Mutating a minibinder against a Bacillota nucleotidyltransferase

The target is a nucleotidyltransferase from Bacillota.

Target sequence: MTKKYIMFLEDILKCIDKIEEYTKGMDFEKFRNNQLVIDAVIRNLEVIGEASKYVPDEIRESYPSVPWKSMIGLRNILIHEYFGIDEEIVWEIVSSDLKKIKPVIEEIIRNS

Starting binder: SPPLTRREKILELLALDAELEEEAGEGLSDDEIEAIFDRIIEIGRELDIAEEIIEEAVAFMRAYVARQQ

In silico complex, binder last:
Amino acid sequence: MTKKYIMFLEDILKCIDKIEEYTKGMDFEKFRNNQLVIDAVIRNLEVIGEASKYVPDEIRESYPSVPWKSMIGLRNILIHEYFGIDEEIVWEIVSSDLKKIKPVIEEIIRNS
Amino acid sequence: SPPLTRREKILELLALDAELEEEAGEGLSDDEIEAIFDRIIEIGRELDIAEEIIEEAVAFMRAYVARQQ
């Protein structure tokens, strides 16, 4: 019997992998000048946020190094453009935050 | 302690928005909901966002929260 939340963790990993593929070989200047890549990255961040909603509280509490609430908030990233989310913040999430999160998501799946 | 960076403030906004969406209909009192909005407004001011923009965003979020209840 497959635990349904594992599917959402796998969706998170797939989206991280897509973001890594789309940004491969880029620095921030290349990123900020490529609207197609920016849009694709934002789309995948929204999917990560939606999938994160379905990770059970038990799992979230066992892995507190993952910023679960902030990840869930990514589902509404466009609303937060009012508060100044821009391509620089998106780049920082992609180039740093997701790299720290990915191995923890992999660990959760292995231990499940 | 050092003040929060712009990134850290935005990450907190994301977390506060998620808390409203997950908890407003399930266990947050009206006072807790208002405290979350107060913090969102405070962060908006710390980011130097114009007051009318903060008000518009908060009104949108309040309408969403009201539909959850």
């Amino acid at each position: 019997m497959t635990k349904k939340y594992i599917m959402f963790l796998e969706d998170i990993l797939k989206c991280i992998d897509k973001i890594e593929e789309y940004t491969k070989g880029m620095d921030f200047e290349k990123f900020r000048n490529n609207q197609l890549v920016i849009d694709a990255v934002i789309r995948n961040l929204e999917v990560i946020g939606e999938a994160s909603k379905y990770v059970p509280d038990e799992i979230r509490e066992s892995y507190p190094s993952v910023p679960w609430k902030s990840m869930i908030g990514l589902r509404n990233i466009l609303i937060h453009e009012y508060f100044g989310i821009d391509e620089e913040i998106v780049w920082e999430i992609v180039s740093s935050d997701l790299k720290k999160i990915k191995p923890v998501i992999e660990e959760i799946i292995r231990n499940s | 302690s050092p003040p929060l960076t712009r990134r850290e403030k935005i990450l907190e906004l994301l977390a506060l928005d998620a808390e409203l969406e997950e908890e407003a209909g399930e266990g947050l009192s009206d006072d807790e909901i208002e405290a979350i909005f107060d913090r969102i407004i405070e962060i908006g001011r710390e980011l130097d966002i114009a007051e009318e923009i903060i008000e518009e965003a908060v009104a949108f979020m309040r309408a969403y929260v009201a539909r959850q209840q």

Every structure and outcome here comes from a computed prediction, not from an experiment.

1. Changing aspartate 17 to valine, in the binder's first helix, left computed binding about level. The aspartate had hydrogen-bonded to the target's Asn76 and His80, whereas valine rested against its Asn76 and Ile79. Nonpolar packing may have compensated for the lost bonds. The starting design remained the parent, the base for further mutations.

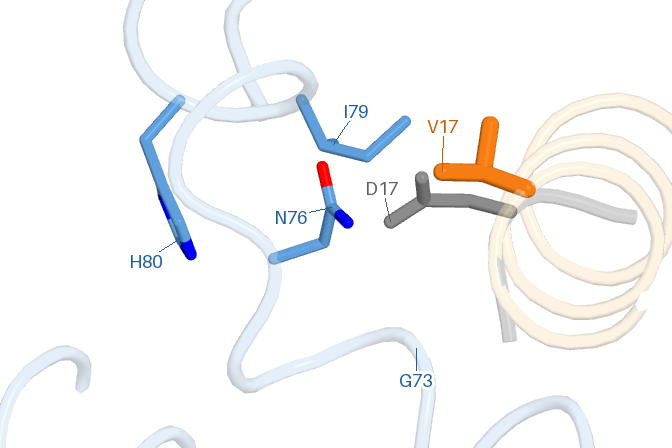
Aspartate 17 to valine near the target's Asn76, Ile79 and His80, with the old side chain gray, the new one orange and target residues blue. Throughout, dashed lines are the polar contacts of just the one model drawn; only those that persist from model to model count as bonds in the text.

2. Isoleucine 10 to phenylalanine, leucine 11 to glutamate, glutamate 21 to lysine and leucine 47 to alanine together came out behind in the prediction. The variant had no reliable placement and was dropped. In the parent, Glu21 formed a salt bridge with the target's Arg75, which lysine might repel, but no single mutation could be blamed.

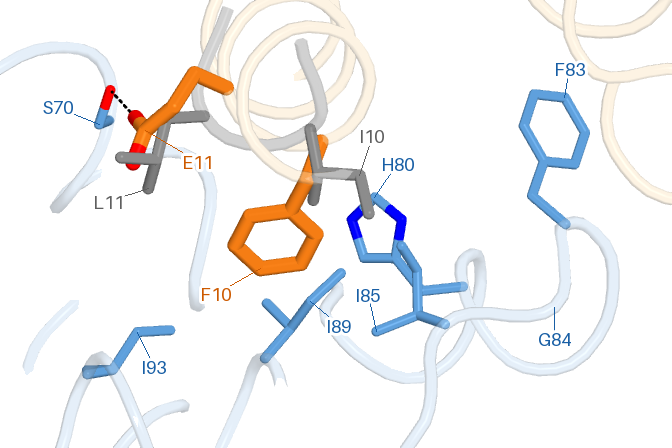
Isoleucine 10 to phenylalanine and leucine 11 to glutamate, near the target's Ser70, Ile85 and Ile89.

3. A variant combining arginine 6 to lysine, glutamate 12 to leucine, aspartate 17 to tryptophan and methionine 61 to isoleucine underperformed in silico. Its position on the target was uncertain, and it was discarded. Bulky tryptophan may have crowded the target's Asn76 and His80, or lysine may have poorly replaced the arginine that engaged its Gly84 and Asp86.

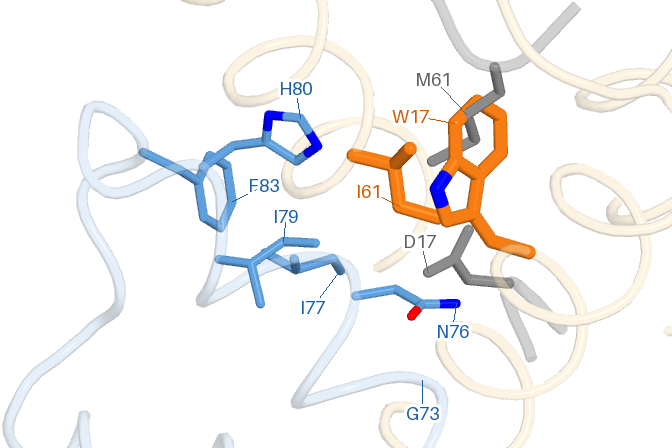
Aspartate 17 to tryptophan and methionine 61 to isoleucine, near the target's Asn76, His80 and Phe83.

4. Arginine 6 to histidine, leucine 11 to glutamine, glutamate 21 to glutamine and isoleucine 40 to leucine gave a predicted loss. No dependable complex emerged, and the parent stayed. Removing the charges at binder positions 6 and 21 plausibly cost the salt bridges to the target's Asp86 and Arg75.

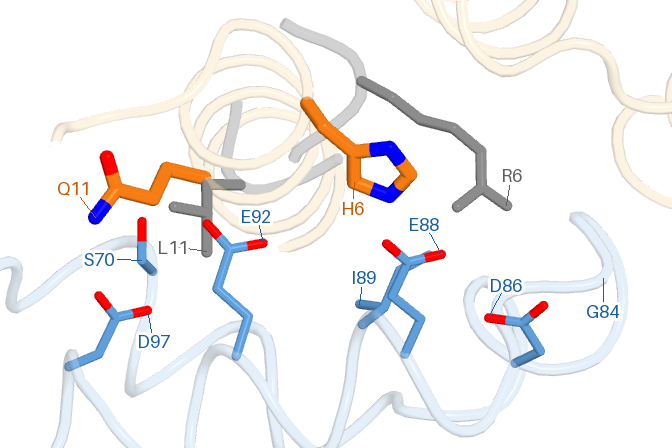
Arginine 6 to histidine and leucine 11 to glutamine, near the target's Ser70, Gly84 and Asp86.

5. With leucine 14 to alanine and serine 29 to threonine, computed binding went up. In the first helix, alanine kept the leucine's contacts with the target's Ser70 and Gly73, gave up its His80 and reached its Leu74 and Ile77. The smaller side chain may have let the helix settle closer, while binder position 29, in a loop, made no lasting contact. This variant became the parent.

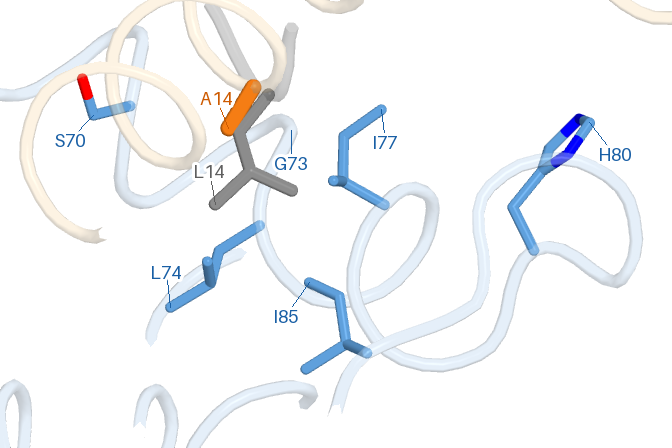
Leucine 14 to alanine, with the target's Ser70, Gly73, Leu74 and Ile77.

6. Leucine 13 to threonine, glutamate 19 to aspartate, glutamate 21 to alanine and methionine 61 to glutamate came out far behind in the prediction. The discarded variant could not be placed with confidence. The binder's Leu13 and Met61 had both lain against the target's Phe83, so polar replacements may have spoiled a hydrophobic patch.

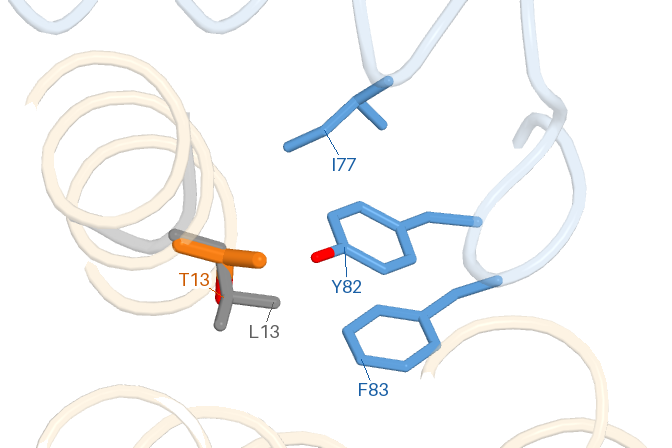
Leucine 13 to threonine, with the target's Ile77, Tyr82 and Phe83.

7. Pairing arginine 7 to lysine with glutamate 22 to alanine made little predicted difference, and the parent stayed. Lysine preserved the salt bridge to the target's Asp97. Alanine surrendered the bridges to the target's Arg60 and Lys69, which suggests they were dispensable here.

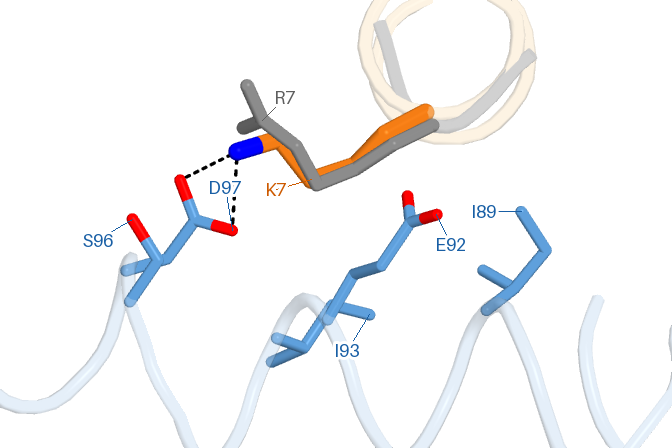
Arginine 7 to lysine, with the target's Glu92 and Asp97.

8. Computed binding went down with leucine 13 to glutamate and glutamate 22 to arginine. The variant lacked a trustworthy pose and was set aside. Glutamate put a charge where leucine had met the target's Ile77 and Phe83, and arginine put a positive group near the target's Arg60 and Lys69. Either could have been responsible.

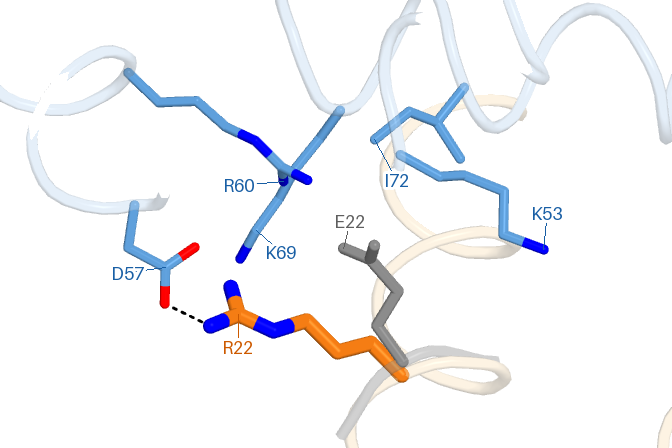
Glutamate 22 to arginine, with the target's Arg60, Lys69 and Ile72.

9. Glutamate 23 to asparagine and phenylalanine 60 to arginine produced a large predicted gain. In the third helix, phenylalanine had only grazed the target's His80 and Tyr82, whereas arginine hydrogen-bonded to the first and lay against the second. Asparagine lost a salt bridge to the target's Lys69, so the long, bond-donating arginine seems the likelier contributor, though it was not tested alone. Both were kept.

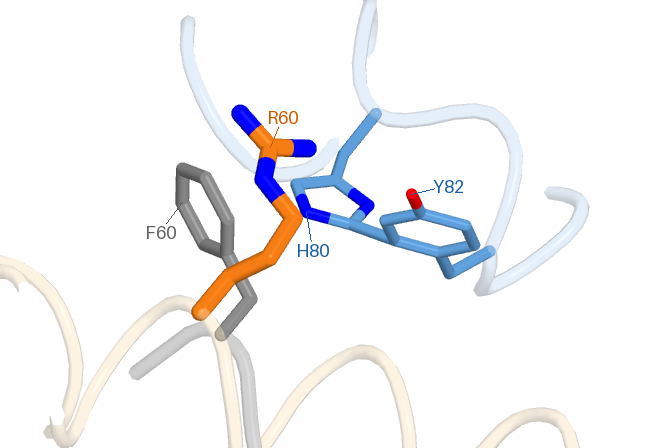
Phenylalanine 60 to arginine, with the target's His80 and Tyr82.

10. On its own, alanine 18 to glycine outperformed the parent in silico and was carried forward. The alanine had pressed against the target's Lys69 and Ile72, which glycine only brushed. Nearby, the binder's Asp17 gained contact with the target's Gly73 and Ile77, and its Glu22 with the target's Ile72. Losing the methyl group perhaps gave these neighbors room to approach.

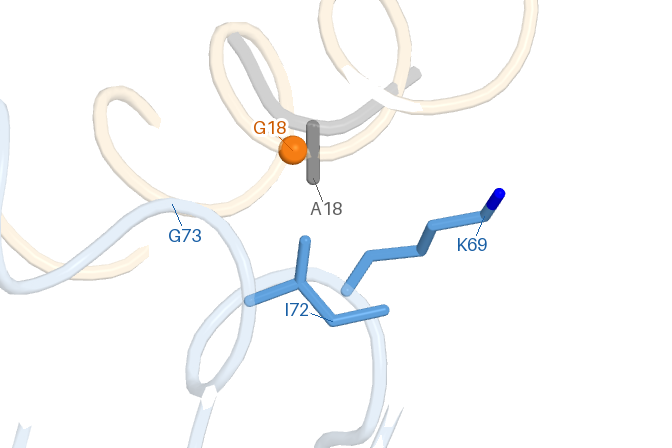
Alanine 18 to glycine, with the target's Lys69, Ile72 and Gly73.

11. Arginine 7 to histidine, isoleucine 10 to phenylalanine, aspartate 17 to valine and glutamate 21 to aspartate came out far ahead in the prediction, making a new parent. Histidine swapped a salt bridge to the target's Asp97 for a hydrogen bond. Phenylalanine spanned the target's Leu74, Ile77 and Ile89, where isoleucine had met its Ile85 and Ile89. Valine lost the hydrogen bond to the target's Asn76, but Asp21 of the binder picked one up while keeping a salt bridge to the target's Lys53. Since valine alone had been neutral earlier, the benefit may have come from its companions or the combination.

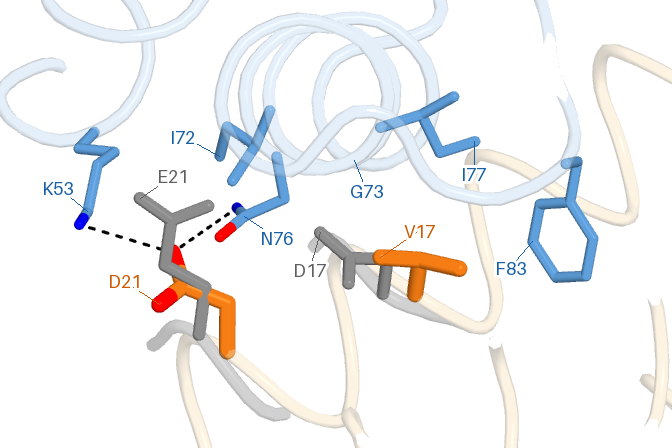
Glutamate 21 to aspartate and aspartate 17 to valine, with the target's Lys53, Gly73, Asn76 and Ile77.

12. Glutamine 68 to methionine left computed binding essentially unchanged and was not adopted. Neither side chain, at the end of the third helix, made lasting contact with the target.

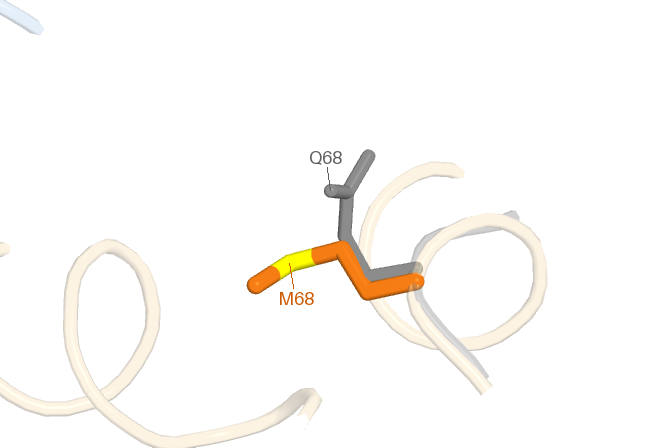
Glutamine 68 to methionine, with no target residue close enough to draw.

13. Glutamate 26 to aspartate performed about like the parent in silico, so the parent stayed. The mutation kept the charge of a binder loop residue that had no steady partner on the target.

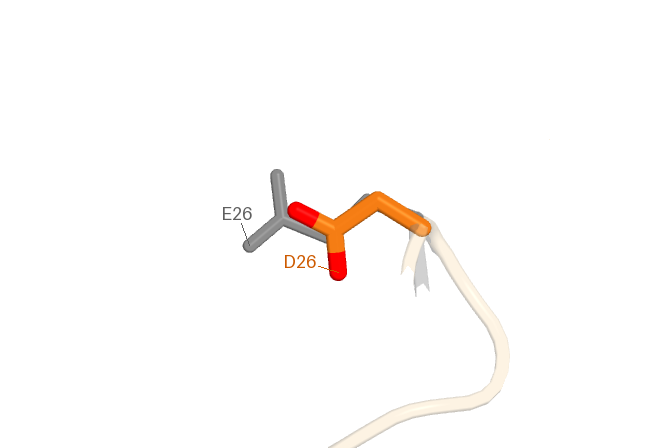
Glutamate 26 to aspartate, with no target residue near enough to show.

14. Leucine 11 to methionine, isoleucine 43 to leucine, tyrosine 64 to glutamate and glutamine 68 to methionine brought a predicted gain, and all were kept. The binder's Met11 retained the backbone hydrogen bond to the target's Ser70 and reached its Pro67 and Ile93, which may suit a long, flexible nonpolar chain. The other three had no steady target contacts, although indirect effects remained possible.

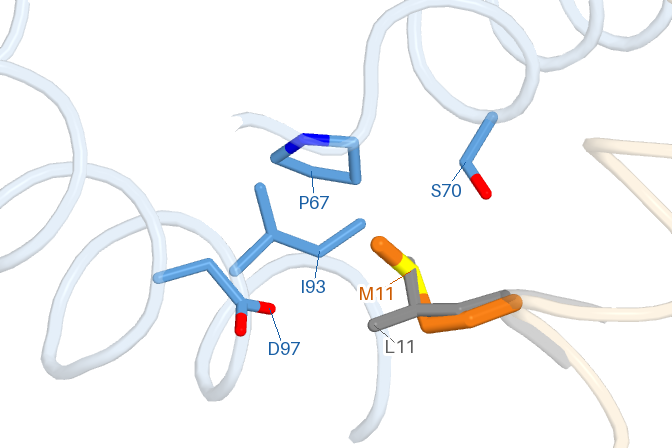
Leucine 11 to methionine, with the target's Pro67, Ser70 and Ile93.

15. Computed binding dropped sharply with arginine 6 to serine, alanine 15 to glutamine, valine 17 to alanine and glycine 18 to alanine. Serine lost the salt bridge to the target's Asp86, glutamine lost contact with its Ser70, and the binder's Ala17 no longer reached the target's Gly73 or Asn76. The restored methyl at binder position 18 again met the target's Lys69 and Ile72, possibly undoing the earlier gain. None was kept.

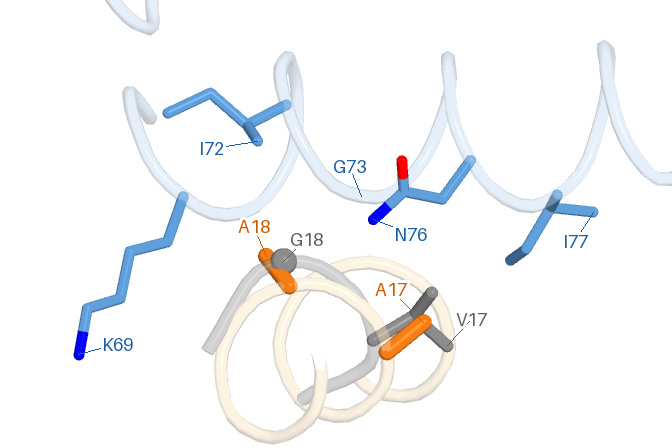
Valine 17 to alanine and glycine 18 to alanine, with the target's Lys69, Ile72, Gly73 and Asn76.

16. Phenylalanine 10 to isoleucine and alanine 14 to leucine, both reversions, roughly tied with the parent in the prediction and were not retained. Isoleucine lost the target's Leu74 and Ile77, while leucine picked up that Leu74. These positions, a helical turn apart, may share space, with a larger residue at one offsetting a smaller one at the other.

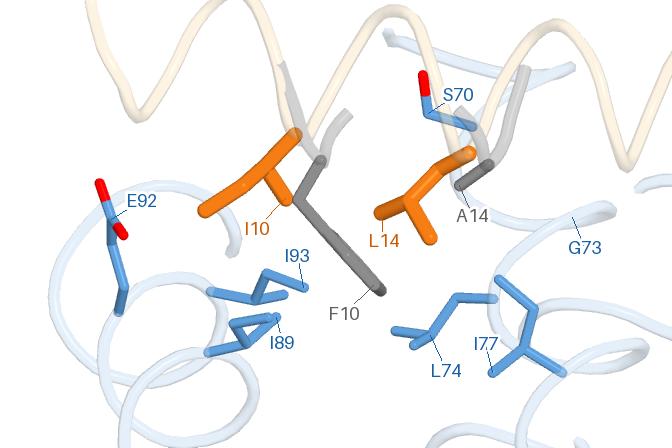
Alanine 14 to leucine and phenylalanine 10 to isoleucine, with the target's Ser70, Leu74, Ile77 and Ile89.

17. The variant with glutamate 19 to tyrosine and alanine 57 to tyrosine underperformed in silico and was dropped. The binder's Tyr19 lost a salt bridge to the target's Lys69. Its Tyr57 touched the target's Tyr82 and Phe83, as alanine had, but its Arg60 lost the hydrogen bond to the target's His80 backbone. The added bulk may have disturbed the third helix.

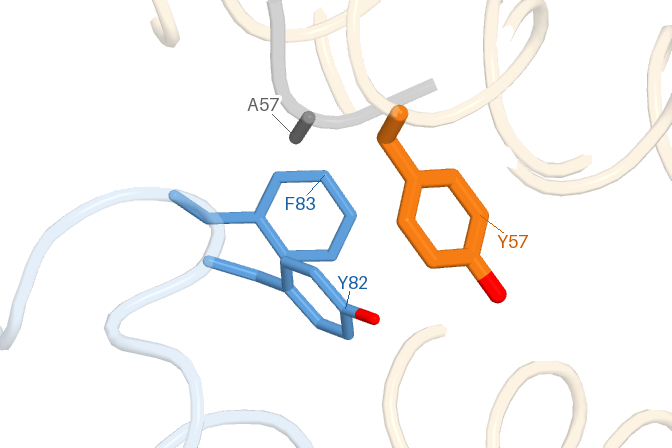
Alanine 57 to tyrosine, with the target's Tyr82 and Phe83.

18. Phenylalanine 10 to isoleucine, valine 17 to leucine, glutamate 19 to aspartate and alanine 57 to glutamate led to a large predicted loss, leaving the parent in place. Aspartate kept the bridge to the target's Lys69, but isoleucine lost its Leu74 and Ile77, and leucine its Gly73 and Asn76. The binder's Glu57 and Arg60 both lost the target's Tyr82, and the hydrogen bond to its His80 vanished, hinting that a charge beside this aromatic patch was unwelcome.

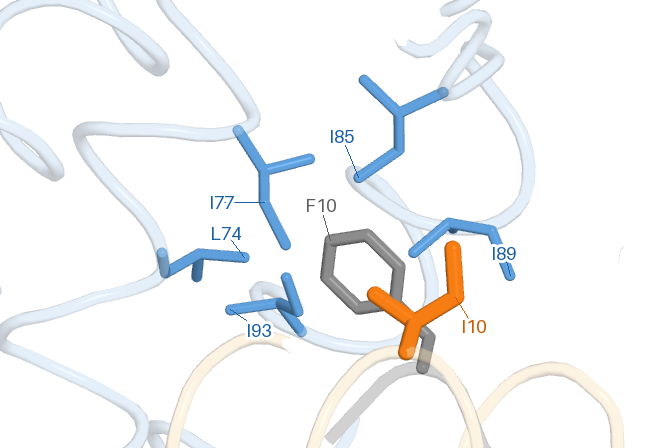
Phenylalanine 10 to isoleucine, with the target's Leu74, Ile77 and Ile89.

The best design overall was variant 14, which had a confidently modelled interface and came out far ahead of the starting binder in the prediction.

Final binder: SPPLTRHEKFMELAALVGELDENAGEGLTDDEIEAIFDRIIELGRELDIAEEIIEEAVARMRAEVARMQ

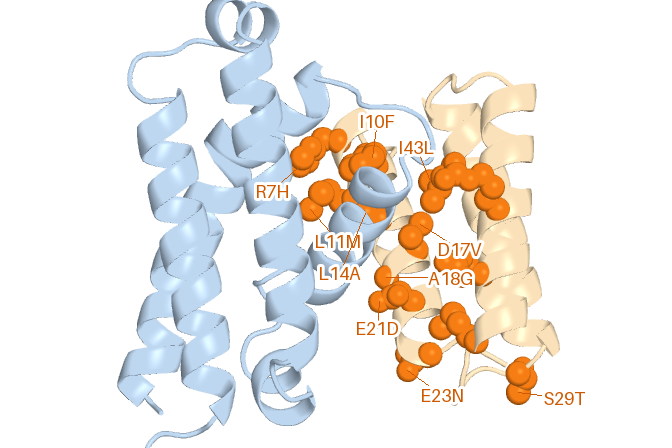
The final complex, with the target pale blue, the binder pale orange and side chains that differ from the start as orange spheres.

The predictions favor a first helix that fits closely against the target from Lys69 to Ile77. In the binder, that means glycine at 18, the only gain traced to a single mutation, nonpolar residues at 10, 11 and 17, and balanced bulk between 10 and 14. Phe10, Met11, Ala14 and Val17 made one such set. Around this core, the binder's Arg6 and His7 suit the target's Asp86 and Asp97, while acidic residues at 19, 21 and 22 complement the target's Lys53, Arg60 and Lys69, though the charge at 22 appeared optional.

At the target's Tyr82 and Phe83, the predictions favor nonpolar binder residues at 13 and 61, a small alanine at 57, and arginine at 60 reaching the target's His80. They disfavor polar replacements in that patch, bulk at binder position 57, and positive charges at 21 or 22, although each of these warnings comes from variants with several mutations.